The target was a VapC toxin family PIN domain ribonuclease from Acidobacteriota: MSSFVLDNSISAAWCFQDQSTDYTEAVLGSLIAGAEAIVPAIWKLELANALVVAERRKKIAPEKSARFLRDLQQFAISMDLDGLEYVFATVLEHARLYHRSVYDASYLELAHRRRLPLATKDEPLLQAAKTLGISAFQP

The starting binder was a nanobody: QVQLVESGGALVQPGGSLRLSCAASGFSSPIFLTRWYRQAPGKEREWVAGMVSIGDRTSYEDSVKGRFTISRDDARNTVYLQMNSLKPEDTAVYYCNVGKNGRYWGQGTQVTVSS

The two are predicted to dock like this:
């Protein structure tokens, strides 16, 4: 089964129905089928922050957030820590070049270094990926 | 401790139906991710269907989509695979798989669709 880089825009959509699309559901279907996702360290922080913000706005109960995170642990999602070596170099340069945050650029660096497709619903990020020769993940 | 038992495999004619069951015991918490696999003689084990408790989502391999339905009964800790419109190509040993990273497997149940 192929591996892909998972952007938080996809994983957050699994928890929040108003962010769900046919594509985000198809990516989840790939994980159900046994595909493997690779994420940069920032992914956990982004997802946790999305949950905390939603809890403060009373969009989700903390119990539901905890259950969602427990369920995510059932999938083959592994963290790549090697990208931290490139934060002050390649990641910073790509953030400048594509007018994206260093957080977004971390996904580009990972997908490029690992030669993996990128799953994201962020169109500017996807366009930057294509310029670097990174394919969109097709479930 | 943890035990998965598949049942319901049989010999059926093309076009027939079967319902497979996977009874789970020994788990201390609810089953969150459940998958069915199958393996024909001399072939690699292949994924068939899966379900996860995140929004009660299901997913199917393309060749079985529309014909097979995965479901579960949480009260009985049992997972089902309803197989309709069976074809000779569906002949295989069917395995249920659960747990983190697919840790637990059943022994398998034989499905044979005669041509």
């Amino acid at each position: 089964m192929s591996s892909f880089v998972l952007d938080n825009s996809i994983s957050a959509a699994w928890c929040f129905q108003d962010q769900s699309t046919d594509y985000t559901e198809a990516v989840l279907g790939s994980l159900i089928a046994g595909a493997e996702a690779i994420v940069p360290a920032i992914w956990k922080l982004e997802l946790a922050n999305a949950l905390v913000v939603a809890e403060r706005r009373k969009k989700i109960a903390p119990e539901k957030s905890a259950r969602f995170l427990r369920d995510l642990q059932q999938f083959a999602i592994s963290m790549d820590l090697d990208g931290l070596e490139y934060v002050f170099a390649t990641v910073l340069e790509h953030a400048r070049l594509y007018h994206r945050s260093v957080y977004d650029a971390s996904y580009l660096e990972l997908a490029h270094r690992r030669r993996l497709p990128l799953a994201t619903k962020d169109e500017p990020l996807l366009q930057a990926a294509k310029t670097l020769g990174i394919s969109a993940f097709q479930p | 401790q943890v035990q998965l038992v598949e049942s319901g495999g049989a010999l059926v004619q093309p076009g027939g139906s079967l319902r497979l069951s996977c009874a789970a015991s020994g788990f201390s918490s609810p089953i969150f991710l459940t998958r069915w696999y199958r393996q024909a003689p001399g072939k690699e084990r292949e994924w068939v269907a899966g379900m996860v408790s995140i929004g009660d989502r299901t997913s199917y391999e393309d060749s079985v989509k529309g014909r097979f339905t995965i479901s579960r009964d949480d009260a009985r800790n049992t997972v089902y695979l309803q197989m309709n419109s069976l074809k000779p190509e569906d002949t295989a040993v069917y395995y249920c798989n659960v747990g983190k990273n697919g840790r637990y497997w059943g022994q398998g149940t034989q499905v044979t669709v005669s041509s």

The site was largely helical. On the target, I32 and F75 offered hydrophobic surface, bordered by E25 and by the charged and polar R67, R70, D71 and Q74. The nanobody, numbered sequentially here, approached mainly with CDR1 and CDR2, helped by framework W47. Every structure and every effect on binding that we'll discuss was computed, not measured.

## Trial 1: L33N

L33N was predicted to be severely damaging. In the baseline, our running best design, this CDR1 leucine lay against the target's I32, Q74 and F75. With asparagine, no reliable pose emerged, probably because a polar amide suited that greasy patch poorly.

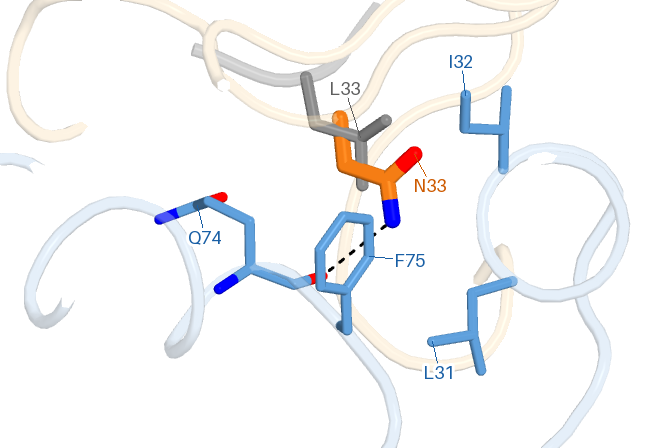
L33N beside target L31, I32, Q74 and F75, with the old side chain gray, the new one orange and target residues blue. Here and below, any dashes link polar atoms that lie close in one sampled model; the description keeps to bonds found in a majority of the models.

## Trial 2: G50D/R57A

G50D/R57A came out far behind in the prediction, with no dependable placement. In CDR2, G50 had grazed target I32, while R57 had formed a salt bridge with target E25, hydrogen-bonded to the W14 backbone and rested on L28. Either losing those interactions or putting a charge near I32 could have been responsible.

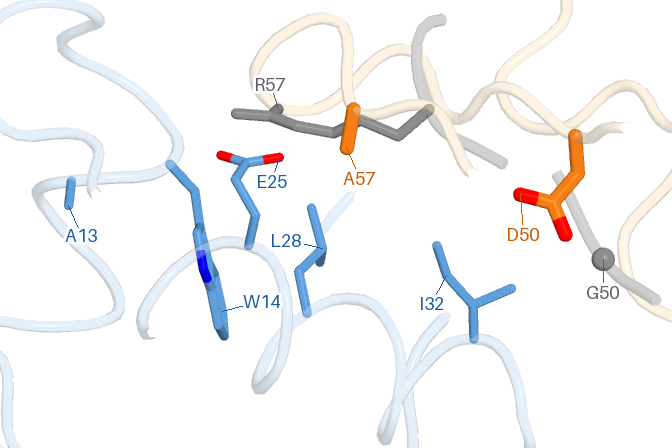
G50D/R57A with target W14, E25, L28 and I32.

## Trial 3: N101R

N101R, in CDR3, was predicted to be tolerated, about level with the baseline. Asparagine had only brushed target Q74, F75 and A76. Arginine made a backbone-to-backbone hydrogen bond with Q74, leaned on A76 and hydrogen-bonded to S78. The extra contacts brought no clear advantage, and the baseline stayed.

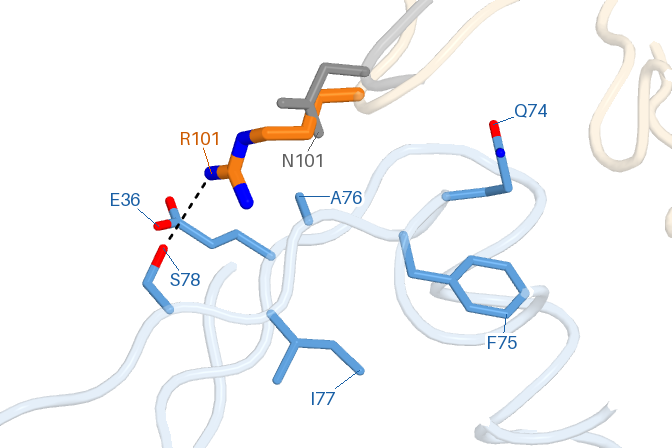
N101R with target Q74, F75, A76, I77 and S78.

## Trial 4: N101D

N101D also made little difference in silico and was not kept. Aspartate held no lasting contact where asparagine had lightly met the target. With either charge accepted, this position seemed to contribute little.

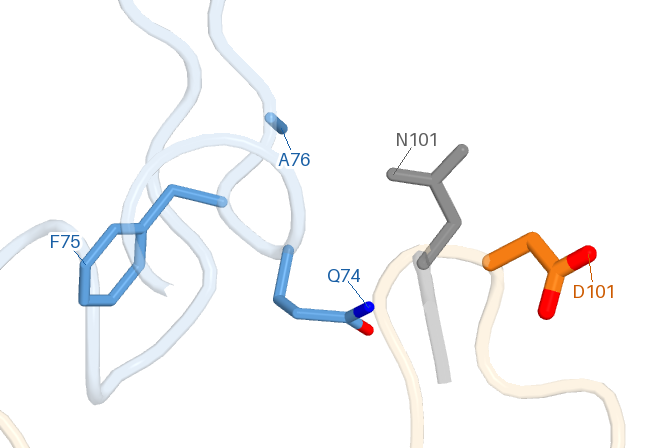
N101D with target Q74, F75 and A76.

## Trial 5: F32Y/L33F/R35M/V52T

F32Y/L33F/R35M/V52T underperformed badly in silico, leaving the pose uncertain. The binder's F32 had rested on target D71 and Q74, and its L33 and V52 on target I32 and F75. Binder R35 had hydrogen-bonded to the backbone of target L31 and I32, which methionine's side chain cannot do. We can't assign the loss to any one mutation.

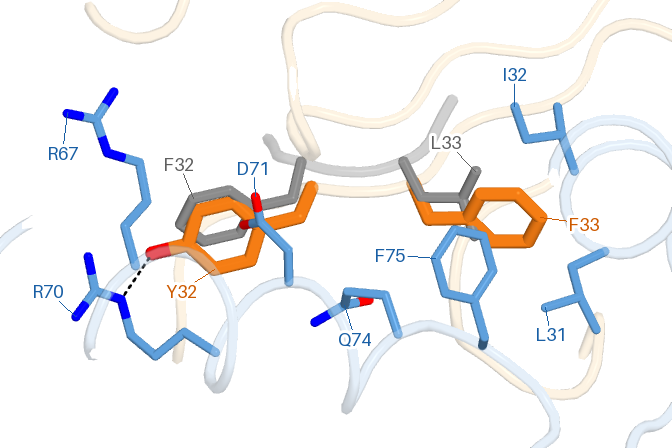
F32Y/L33F with target I32, D71, Q74 and F75.

## Trial 6: F32L/G50F/S53G/N101H

The prediction put F32L/G50F/S53G/N101H far behind, with no convincing complex. Glycine removed the hydroxyl of binder S53, which had hydrogen-bonded to target D71, and phenylalanine at 50 may have crowded target I32. The changes at binder 32 and 101 further blurred the cause.

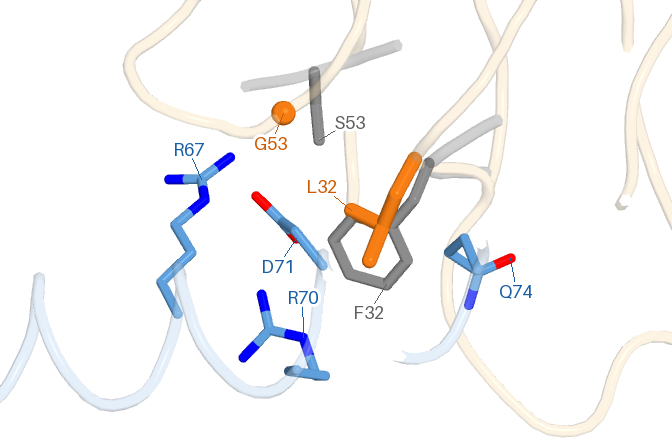
F32L/S53G with target R67, R70, D71 and Q74.

## Trial 7: F32L/R35H/G50S/V52E

F32L/R35H/G50S/V52E was predicted to be highly damaging, and its position on the target was unresolved. Glutamate brought a charge where V52 had met target I32 and F75, and histidine was perhaps too short to keep R35's backbone hydrogen bonds. Neither explanation was tested alone.

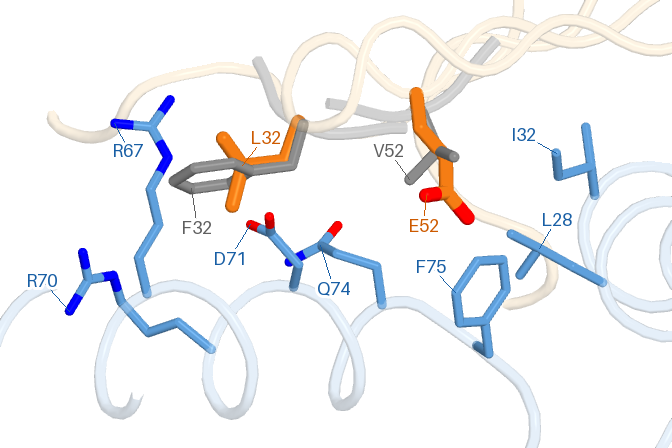
F32L/V52E, laid onto the earlier design's pose, with target I32, D71, Q74 and F75.

## Trial 8: F32T

F32T outperformed the baseline in silico and replaced it. Phenylalanine had covered target D71 and Q74, whereas threonine packed only on D71, and binder R35 now also lay against target I32. An aromatic ring was apparently unnecessary on this polar surface, and removing it may have let the loop settle better.

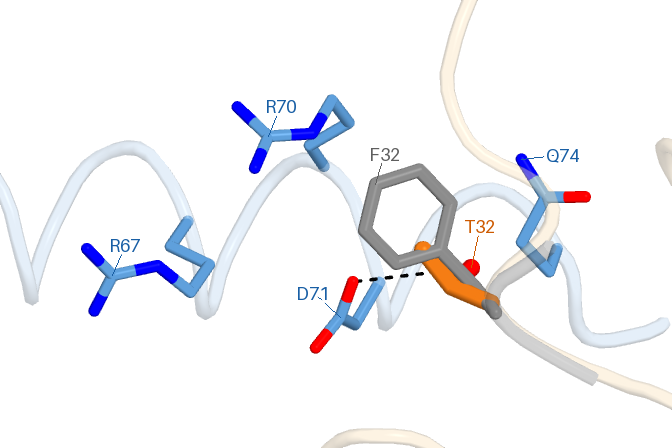
F32T with target R67, R70, D71 and Q74.

## Trial 9: I54P

I54P, in CDR2, came out behind the new baseline in the prediction. Isoleucine had reached target W14, F68 and D71, but proline sat against R67 and R70 instead. CDR1 contacts shifted too. Binder T32 traded target D71 for packing and a hydrogen bond with Q74, and binder L33 lost F75. Binder R35 picked up target A33 but lost its bond to L31. Proline's short, rigid ring plausibly pulled the loop off the aromatic patch.

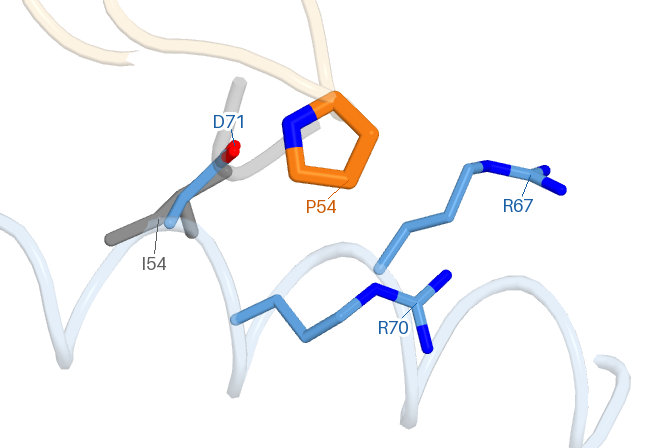
I54P, with the old binder laid onto the new pose, beside target R67, R70 and D71.

## Trial 10: L33S/R35F/K100F/N101V

L33S/R35F/K100F/N101V underperformed by a wide margin in silico, yielding no trustworthy pose. It removed both the leucine that met target I32 and F75 and the arginine that bonded to the target backbone. The CDR3 changes near target Q74 may also have mattered, though L33 had already proved sensitive alone.

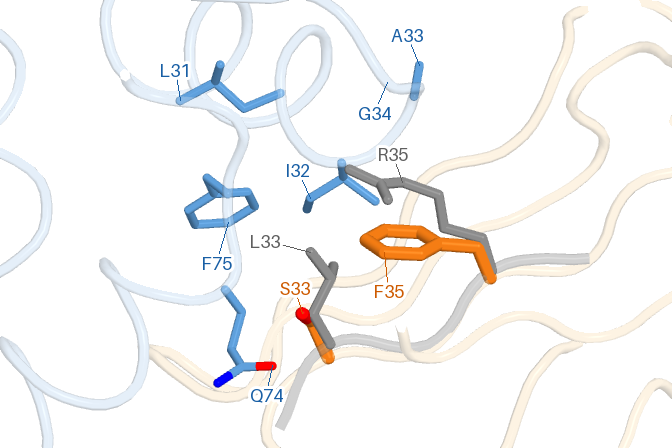
L33S/R35F, laid onto the earlier design's pose, with target L31, I32, Q74 and F75.

## Trial 11: L33W

L33W fell far behind in the prediction, and the binder could not be placed with confidence. Tryptophan is hydrophobic, but it was probably too bulky for leucine's space by target I32, Q74 and F75. Taken with L33N, this suggested that both size and chemistry mattered here.

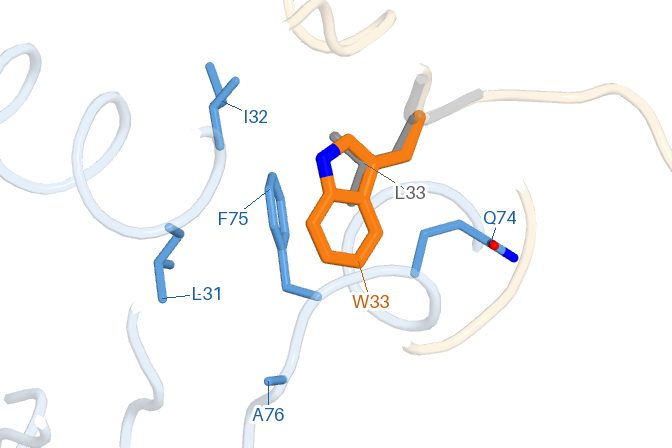
L33W with target L31, I32, Q74 and F75.

## Trial 12: S59H/G99A

S59H/G99A was predicted to be damaging. Histidine, in CDR2, kept serine's contact with target I32 and added G29, while binder R57 gained packing on E25. Alanine, like glycine, only skimmed target Q74. However, binder N101 lost the backbone hydrogen bond to Q74 that it made in this baseline, so a CDR3 shift may have outweighed the gains.

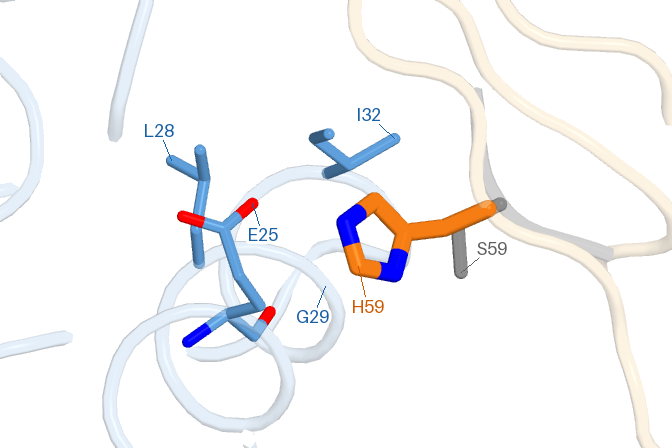
S59H with target E25, L28, G29 and I32.

## Trial 13: I54H/S59A/K100T/N101V

I54H/S59A/K100T/N101V underperformed in silico. Histidine kept target D71 but lost isoleucine's contacts with W14 and F68. Binder A59 added target G29, and T100 made a backbone hydrogen bond to Q74 as V101 let go of it. Binder V52 gained target D71, while R35 stopped packing on I32. Losing the aromatic patch echoed I54P, although the cause wasn't isolated.

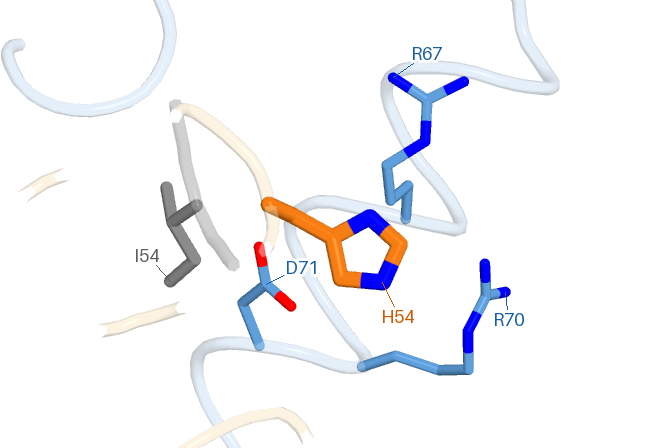
I54H, with the old binder laid onto the new pose, beside target R67, R70 and D71.

## Trial 14: V52I/I54Y

V52I/I54Y was predicted to be advantageous and became the baseline. The longer I52 retained target I32 and F75 and added D71. Tyrosine gave up target W14 but kept F68 and D71, reached C15, K64 and R67, and made a backbone hydrogen bond to D71. Binder S59 also gained target G29. The larger side chains probably filled the interface better, but the credit belongs to the pair.

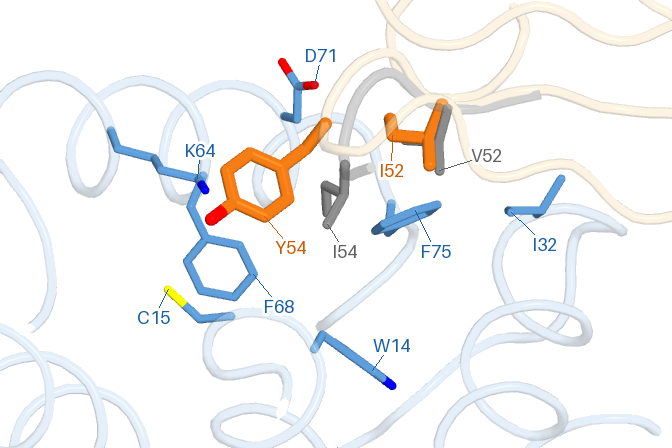
V52I/I54Y with target C15, I32, K64, F68, D71 and F75.

## Trial 15: T32R/T34A/S53R/N101R

T32R/T34A/S53R/N101R came out ahead in the prediction and was carried forward. Where threonine had simply packed on target D71, R32 formed a salt bridge with it and also lay along Q74 and R70, despite R70's like charge. Binder 53 went from slight contact to a backbone hydrogen bond with D71, and binder 34 stayed out of the interface.

In CDR3, R101 went from skimming target Q74 to backbone bonds with Q74 and I77, plus packing on A76. Binder I52 and K100 gained packing on target Q74, and K100 on Q73, while Y54 lost C15 and S59 lost G29. The salt bridge is an appealing explanation, but these mutations arrived together, and N101R alone had been neutral in an earlier background.

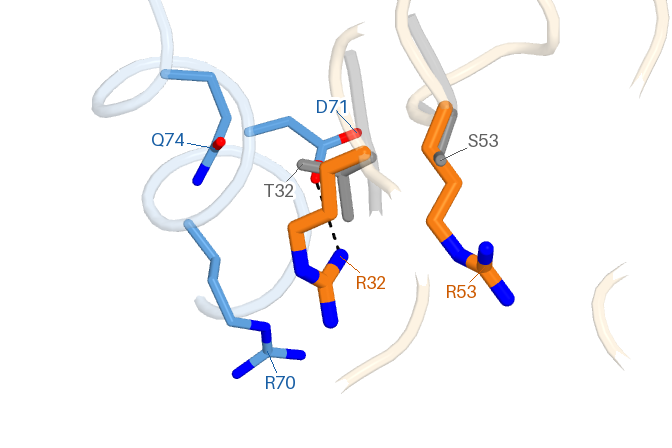
T32R/S53R with target R70, D71 and Q74.

## What the target wants

The best design overall was this one: QVQLVESGGALVQPGGSLRLSCAASGFSSPIRLARWYRQAPGKEREWVAGMIRYGDRTSYEDSVKGRFTISRDDARNTVYLQMNSLKPEDTAVYYCNVGKRGRYWGQGTQVTVSS

It carried F32R/T34A/V52I/S53R/I54Y/N101R and far outperformed the starting nanobody in silico, with a confidently modelled interface.

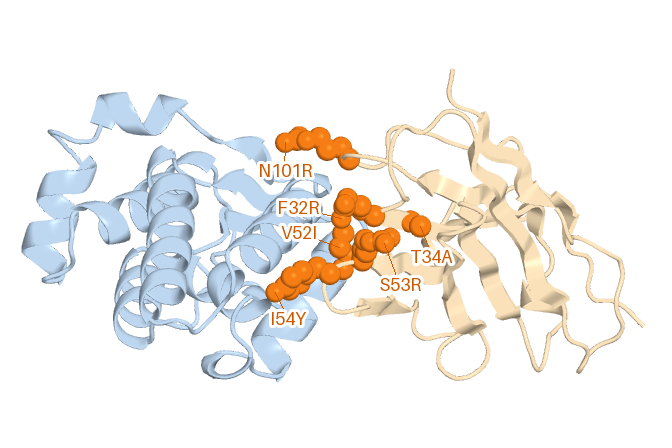
The final complex, with the target pale blue, the binder pale orange and side chains that differ from the start as orange spheres.

So what did the predictions favor? Around target I32 and F75, they favored medium-sized aliphatic side chains: leucine at binder 33 and isoleucine at 52, with W47 alongside. At binder 54, the preferred designs reached target F68, and the best did so with tyrosine. Near target D71, threonine at binder 32 beat phenylalanine, and the best design offered an arginine salt bridge from there, with backbone hydrogen bonds from 53 and 54. It also retained R35 against the target's L31 and I32 backbone and R57 against E25, though neither was tested alone. Binder 101 was permissive.

The predictions argued against a small polar or very bulky residue at binder 33, and against proline at 54. More tentatively, they disfavored combinations that replaced G50, removed R35 or R57, or made position 52 polar.